The target was a nuclear transport factor 2 family protein from Variovorax.

Target sequence: MGTTKPQTTNLSPAQALTPQAQGKRIHWSGGINAIEAQEGARQCFTLLHATFDAQGVLQWPRDEQQFIACGAGDYDRDLVALYTLVSFDGRVVGQRMFLGKPVPVIEIEALYRHSDCVQGDEKIPACYSGLLQPRKP

Starting minibinder sequence: RHRRVFDRDKREVLDHWVGSRYLIGLEEGRRTGVTADEVARSLAREYPDNYTLEELAAFLARLAAAR

This is the structural model for those sequences.
Amino acid sequence: MGTTKPQTTNLSPAQALTPQAQGKRIHWSGGINAIEAQEGARQCFTLLHATFDAQGVLQWPRDEQQFIACGAGDYDRDLVALYTLVSFDGRVVGQRMFLGKPVPVIEIEALYRHSDCVQGDEKIPACYSGLLQPRKP
Amino acid sequence: RHRRVFDRDKREVLDHWVGSRYLIGLEEGRRTGVTADEVARSLAREYPDNYTLEELAAFLARLAAAR
Repeated sequence: MGTTKPQTTNLSPAQALTPQAQGKRIHWSGGINAIEAQEGARQCFTLLHATFDAQGVLQWPRDEQQFIACGAGDYDRDLVALYTLVSFDGRVVGQRMFLGKPVPVIEIEALYRHSDCVQGDEKIPACYSGLLQPRKP
Repeated sequence: RHRRVFDRDKREVLDHWVGSRYLIGLEEGRRTGVTADEVARSLAREYPDNYTLEELAAFLARLAAAR
């Protein structure tokens, strides 16, 4: 029989700070606002949480939640840079402090890049929408 | 006259990030004694290519009034 895809939960980043959230799979979107220097083959991003409604329109929850996403590998900086809009499939693995507040950390399982472009201008790298694979060390 | 202009979605991301930083700074300022004006000026120095001082001040004033 085919494999059953693990269900993601509808947790917000703030809700992911509970012990019950550890190990849960999530689907979170956000804008990249910091990129940590990598040591070895690991990269971490800090994001401000965003969602897409049923019509695919970008929404910013008013509670101003952040999250950190880390993963093995190194993403192409021409495609994954500051202020790039991305969606992650991932798993809650912990938390860190940011400006005196706890922020959840996820391990990246998939990264989807959203286009930065006006519709119809899709020939340049900044217009790419799609899943990205990290470069392996 | 010319300013650096992001694509629409990147400017939106930046505006929400800077707004979030401001609100966090105000909350922390109650504990540390840093004033709202000091938080705003620090953000203006951190993002000098993205906002004029006037644009940032107006944006942050609207954000504070809405809360």

All structures and binding outcomes described here were computed, and none was measured.

The first design placed D9R in helix 1 of the starting binder, which had no reliable pose from which to read the contacts of Asp9. With D9R, predicted binding went up sharply. Arg9 lay against target Asp116, suggesting that the mutation had replaced repulsion between two carboxylates with a favorable pairing of charges. This design became the reference, the best so far and the base for further mutations.

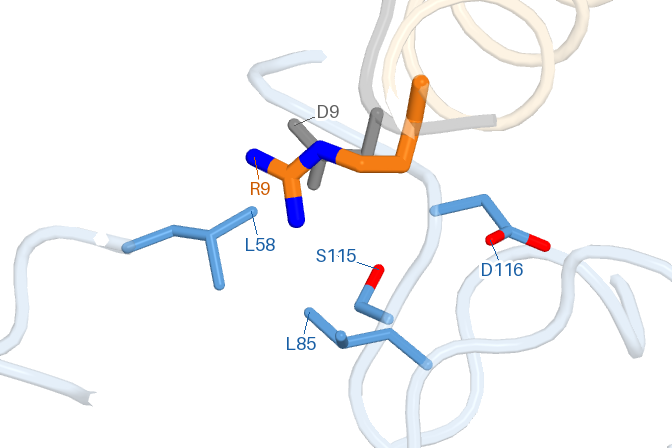
D9R near target Leu58, Leu85, Ser115 and Asp116, with the old side chain gray, the new one orange and target residues blue. These views use one predicted model apiece and draw its polar contacts as dashes; some don't hold up in repeat predictions, and the text doesn't count them.

K10A, H16R and I24R were combined in helix 1. Binder Lys10 had touched target Tyr83 and Asp116, His16 had hydrogen-bonded to target Trp60, and Ile24 had rested on target Leu99 and Lys101. Relative to the reference, modelled binding deteriorated severely. No dependable pose remained, perhaps because three separate patches along the helix were disturbed at once.

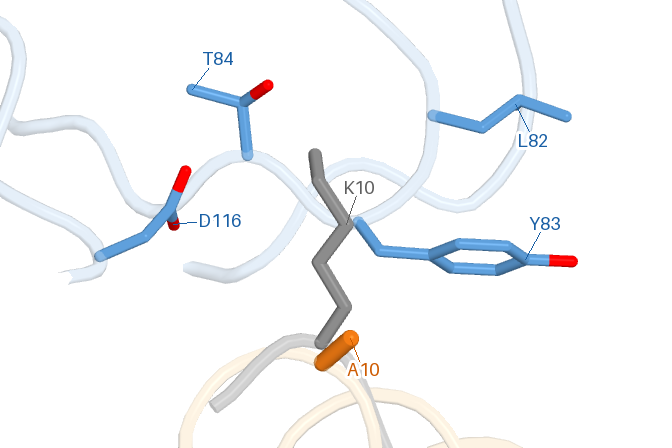
K10A, laid onto the reference pose, with target Leu82, Tyr83, Thr84 and Asp116.

Another design joined E12F, W17T and S20K. Binder Glu12 had hydrogen-bonded to target Trp60, Trp17 had covered target Asn33, Thr46, Leu48, Gln66 and Phe98, and Ser20 had hydrogen-bonded to target Gln66 beside Leu48 and Glu64. Carrying these mutations, the binder was predicted to attach far less firmly. It could not be placed reliably. Lost ring packing, lost hydrogen bonds and crowding by the lysine were all plausible causes.

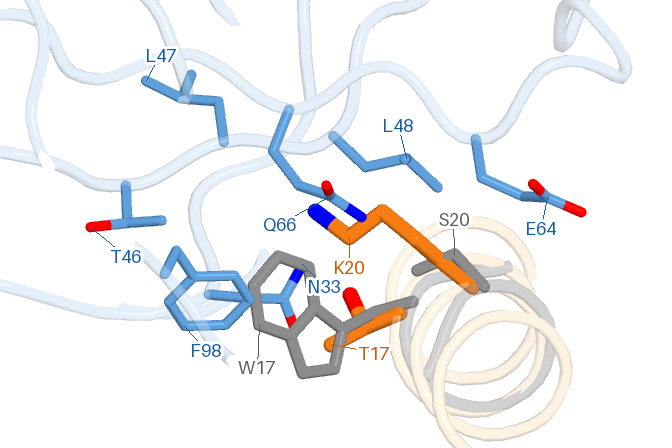
W17T and S20K, laid onto the reference pose, with target Asn33, Thr46, Leu48, Glu64, Gln66 and Phe98.

F6L and D7S, in the loop before helix 1, accompanied V13I in the helix. Binder Phe6 had touched target Asp116 and Ala126, Asp7 had lacked a steady partner, and Val13 had met target Gly31, Trp60 and Tyr83. The resulting complex was predicted to be tighter than the reference, and all three mutations were carried forward.

Leu6 lay on target Tyr83, Ser7 hydrogen-bonded to target Asp116, and Ile13 added target Leu85 to the valine's contacts. Binder Arg9 gained a hydrogen bond to the backbone of target Ser115, while binder Val5 and Leu23 lost their packing on target Val118 and Glu64. Removing another carboxylate near target Asp116 may have helped, although D7S was never tested alone.

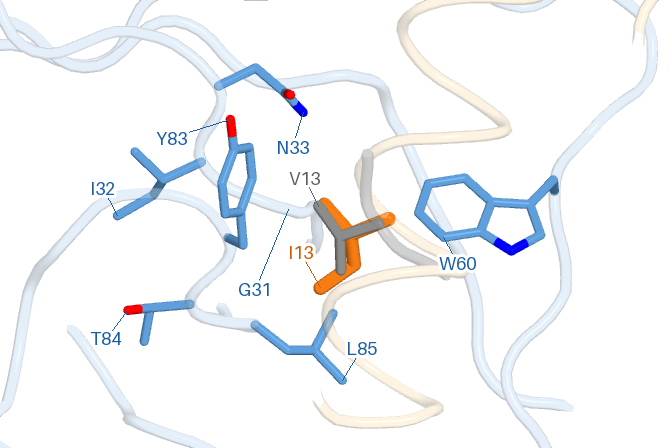
V13I with target Gly31, Trp60, Tyr83 and Leu85.

K10G, E27S and Y47Q came together. Binder Lys10 had lain on target Tyr83 and formed a salt bridge with target Asp116, Glu27 had paired with target Lys101, and Tyr47 had grazed target Tyr83. Computed binding went down steeply, leaving no trustworthy pose. Removing the salt bridges and putting a flexible glycine into the helix could both have contributed.

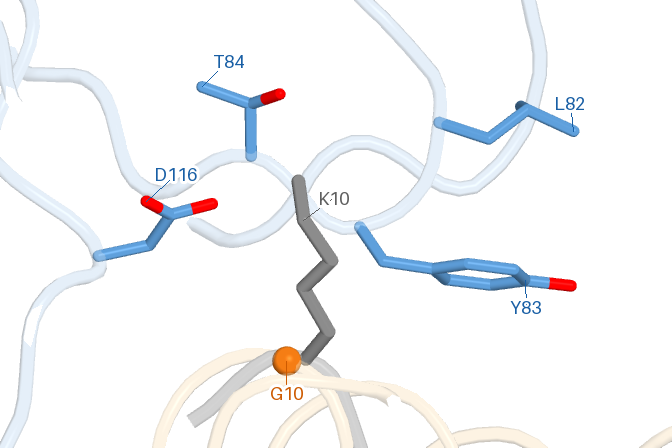
K10G with target Leu82, Tyr83, Thr84 and Asp116.

N50D altered a binder loop residue that had only brushed target Tyr83. Predicted binding persisted essentially unchanged, and the mutation was not kept. Asp50 made the same glancing contact, so the position was probably too peripheral for its charge to matter much. Elsewhere, binder Arg67 lost its salt bridge to target Glu64 without evident cost.

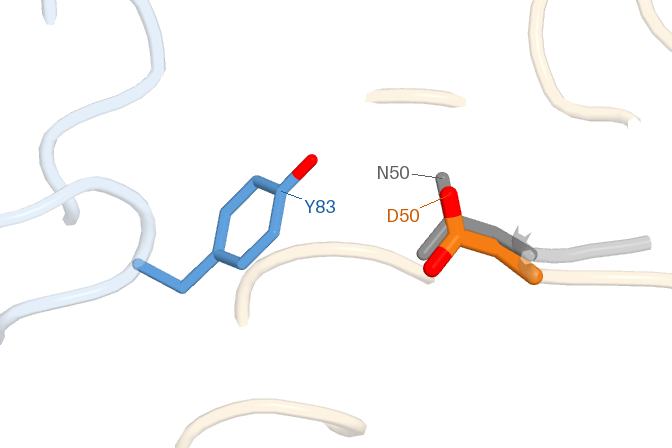
N50D with target Tyr83.

I13V restored valine where binder Ile13 had contacted target Gly31, Trp60, Tyr83 and Leu85. This binder was expected to attach with about equal firmness, and the reference retained isoleucine. Only the contact with target Leu85 disappeared. The extra methyl group thus seemed dispensable, pointing to the loop mutations F6L and D7S as the likelier source of the earlier gain.

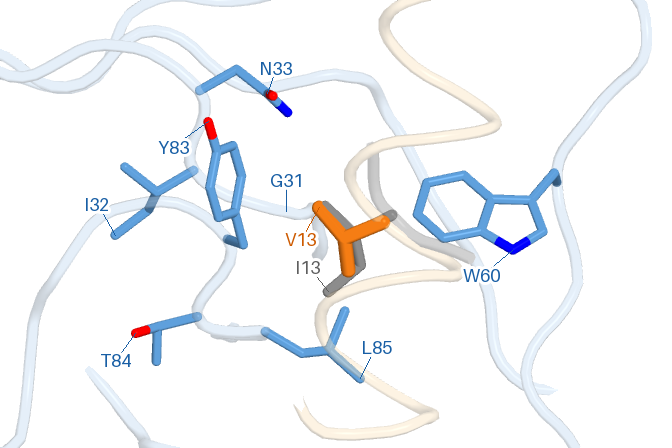
I13V with target Gly31, Trp60, Tyr83 and Leu85.

H16I replaced the binder histidine that had both leaned on target Trp60 and hydrogen-bonded to it. The modelled complex was looser than the reference. Ile16 still touched that tryptophan but could not supply the hydrogen bond, and binder Glu12, Trp17 and Ser20 lost packing on target Trp60, Thr46 and Leu48, respectively. A flat, polar ring apparently seated this stretch of helix better than a branched aliphatic group.

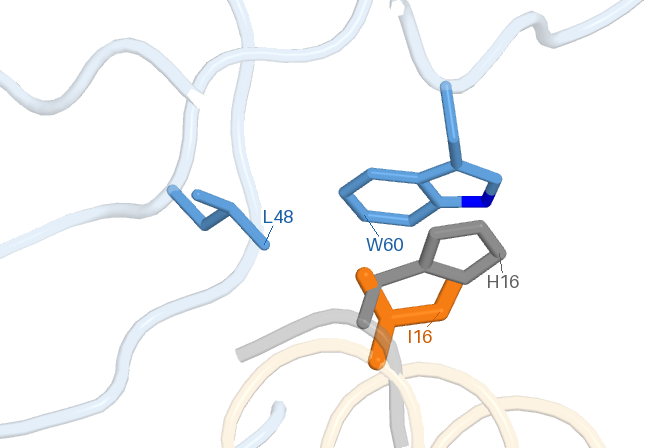
H16I with target Leu48 and Trp60.

R9N, W17I and L23R were spread along helix 1. Binder Arg9 had engaged target Leu85 and the Ser115 backbone, Trp17 had covered target Asn33, Thr46, Gln66 and Phe98, and Leu23 had scarcely reached target Glu64. Predicted binding fell a long way. Asn9 touched target Asp116 instead, and Ile17 met target Asn33, Leu48 and Tyr83. Arg23 formed a salt bridge with target Glu64 as binder Arg67 lost its own. That exchange probably did little to offset the smaller side chains at positions 9 and 17.

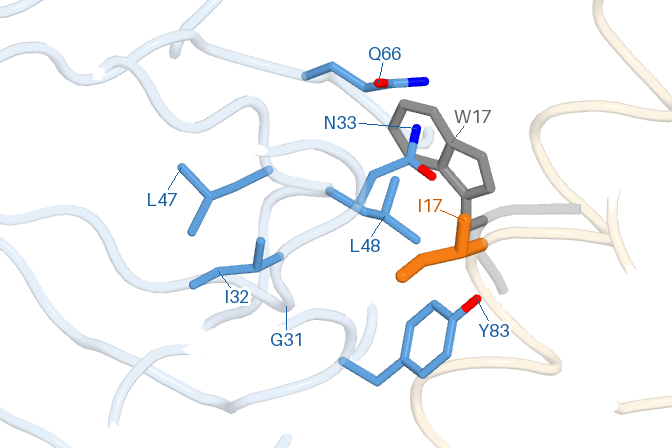
W17I with target Asn33, Leu48, Gln66 and Tyr83.

R21P changed a helix 1 residue that had stretched across target Phe98 and Leu99. Against the reference, computed binding deteriorated greatly, and no credible pose emerged. Proline lacks the amide hydrogen that a helix needs, so it may have distorted the backbone as well as removing the arginine's packing.

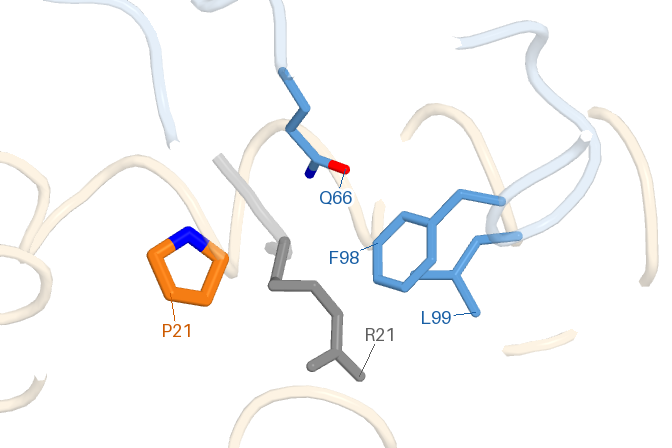
R21P, laid onto the reference pose, with target Gln66, Phe98 and Leu99.

S7T and I13V were joined by L56A in helix 3. Binder Ser7 had hydrogen-bonded to target Asp116, Ile13 had occupied the patch around target Trp60 and Tyr83, and Leu56 had made no lasting target contact. The binder was predicted to hold much less firmly. Thr7 kept the hydrogen bond, Val13 lost target Leu85, and Ala56 stayed off the interface. Binder Trp17 and Arg67 also lost target Thr46 and Glu64. Since I13V alone had been neutral, suspicion fell on weakened packing within the binder or the added bulk of threonine.

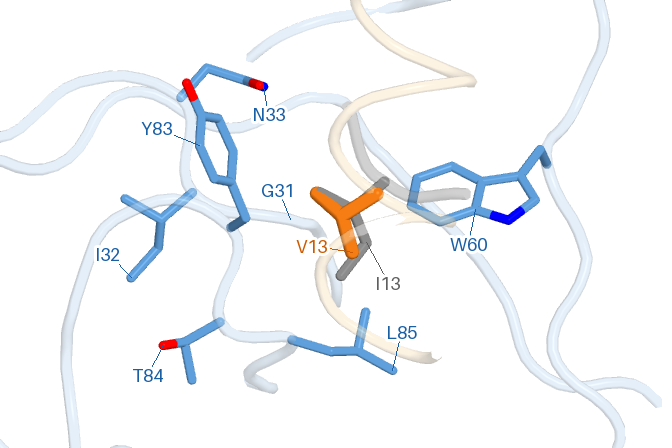
I13V with target Gly31, Trp60, Tyr83 and Leu85.

L6H, I13N and E28Y formed another design. Binder Leu6 and Ile13 had shared target Tyr83, the latter also touching target Gly31, Trp60 and Leu85, while Glu28 had skimmed target Leu99 and Gly100. The complex was expected to be far looser than the reference and had no well-defined pose. Burying a polar amide on a hydrophobic patch was a plausible cause, though I13N was not isolated.

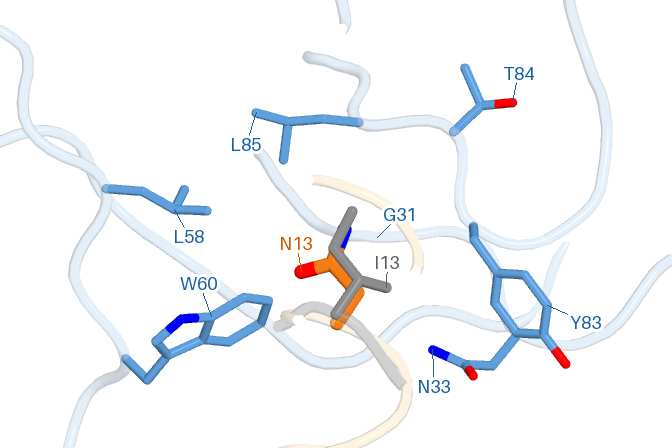
I13N, laid onto the reference pose, with target Gly31, Trp60, Tyr83 and Leu85.

K10N alone replaced the binder lysine that had rested on target Tyr83 and paired with target Asp116, close to the like charge of target Arg113. Modelled binding dropped sharply. Asn10 hydrogen-bonded to target Asp116 and the Tyr83 backbone, and binder Ser20 gained a bond to target Gln66. These neutral bonds seemed a poor substitute for lysine's charge and long aliphatic stem, consistent with the designs containing K10A and K10G.

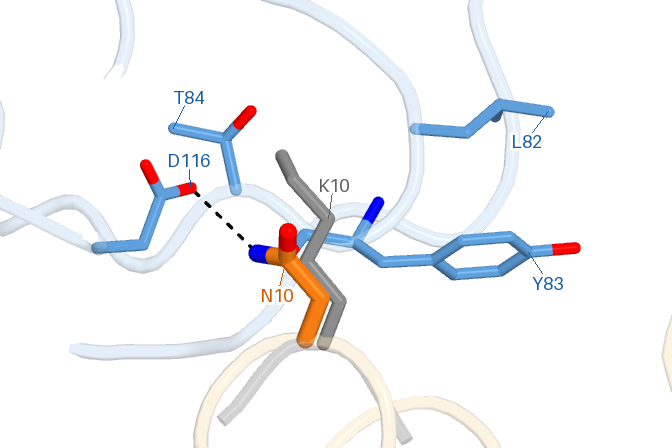
K10N with target Leu82, Tyr83, Thr84 and Asp116.

W17T, this time alone, replaced the binder indole that had spanned target Asn33, Thr46, Gln66 and Phe98. Relative to the reference, predicted binding deteriorated. Thr17 reached only target Asn33. Binder Leu6 and Arg67 also lost contacts, although binder Ser7 and Lys10 gained hydrogen bonds. Threonine was probably too small to cover this surface of the target's strands.

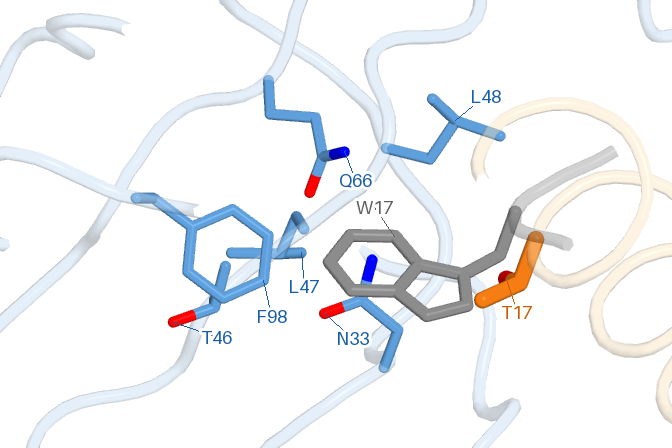
W17T with target Asn33, Thr46, Gln66 and Phe98.

W17Y put tyrosine in place of the same indole. So altered, the binder was predicted to attach about as firmly, and tryptophan stayed in the reference. Tyr17 retained target Asn33 and Gln66. Changes elsewhere resembled those with threonine, except that binder Arg67 kept its salt bridge. The comparison suggested that a broad aromatic ring mattered more than the indole specifically.

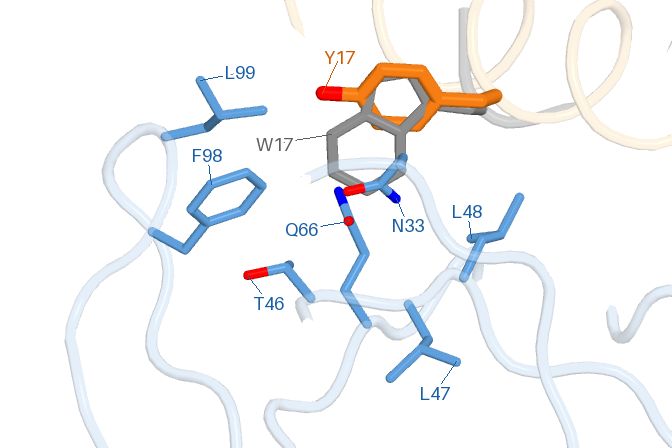
W17Y with target Asn33, Thr46, Gln66 and Phe98.

R9M exchanged the binder arginine that had touched target Leu85 and hydrogen-bonded to the backbone of target Ser115. The computed complex was looser than the reference. Met9 lay against target Leu58, Leu85 and Asp116, and binder Ile13 added target Thr84. Wider packing apparently did not repay the loss of the hydrogen bond and of positive charge near the target's aspartate.

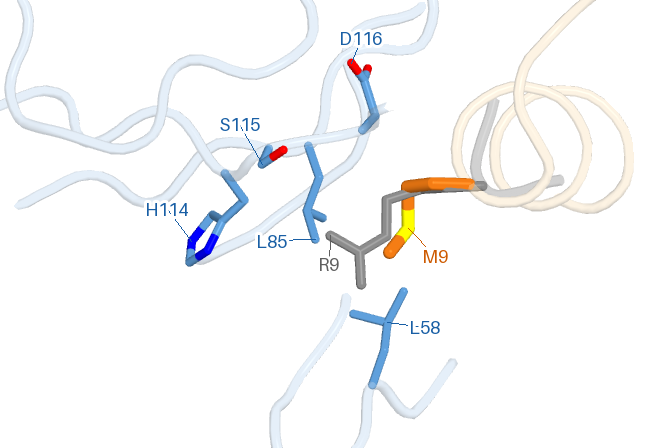
R9M with target Leu58, Leu85, Ser115 and Asp116.

F59M lay in helix 3, where binder Phe59 had no persistent contact with the target. Predicted binding went up, and this design became the reference. Met59 also stayed off the interface, but binder Ser20 gained a hydrogen bond to target Gln66, and binder Leu23 and Ile24 settled against target Glu64 and Phe98. Repacking within the binder may have adjusted helix 1, although no direct contact of Met59 explained the gain.

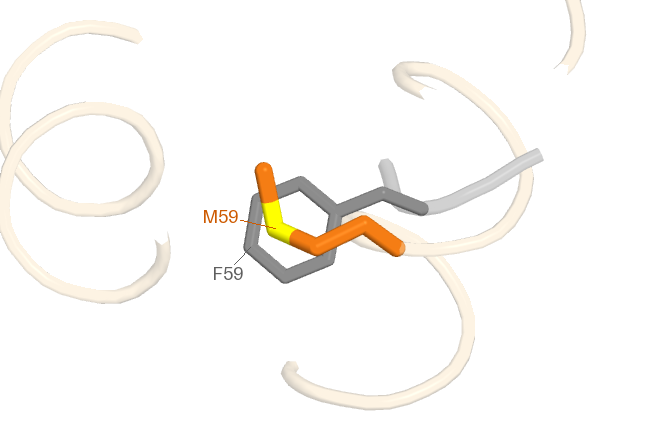
F59M, with no target residue close enough to be drawn.

The best design overall carried F6L, D7S, D9R, V13I and F59M. It had a well-defined modelled interface and was predicted to bind far better than the start.

Final sequence: RHRRVLSRRKREILDHWVGSRYLIGLEEGRRTGVTADEVARSLAREYPDNYTLEELAAMLARLAAAR

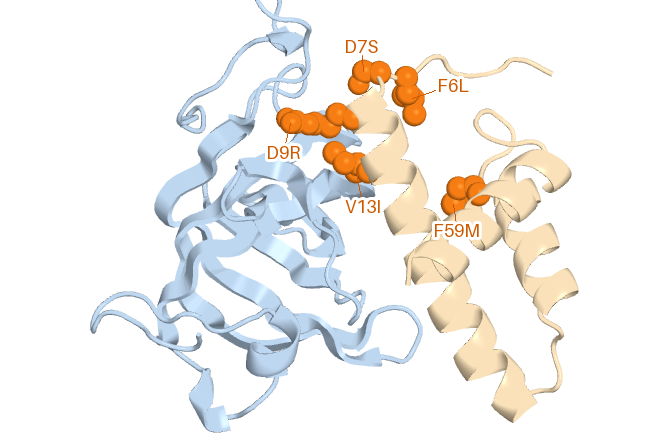
The final complex, with the target pale blue, the binder pale orange and side chains that differ from the start as orange spheres.

The predictions favored a binder that laid helix 1 across the target's strands and complemented target Asp116. This meant long, positive side chains at binder positions 9 and 10, with a small hydrogen-bonding residue at 7 and leucine at 6 in the preceding loop. Binder position 13 suited isoleucine or valine against target Trp60 and Tyr83, position 16 suited histidine beside target Trp60, and position 17 suited tryptophan or tyrosine over target Asn33 and Gln66. Binder Glu12, Ser20, Arg21 and Ile24 extended the interface, though their individual requirements were less clear, and Met59 appeared to help indirectly. The predictions disfavored aspartate at 9, the neutral replacements tried at 9 and 10, isoleucine at 16, a small residue at 17 and proline within the helix. Less certainly, they also argued against a polar residue at 13 and a shortened side chain at 56.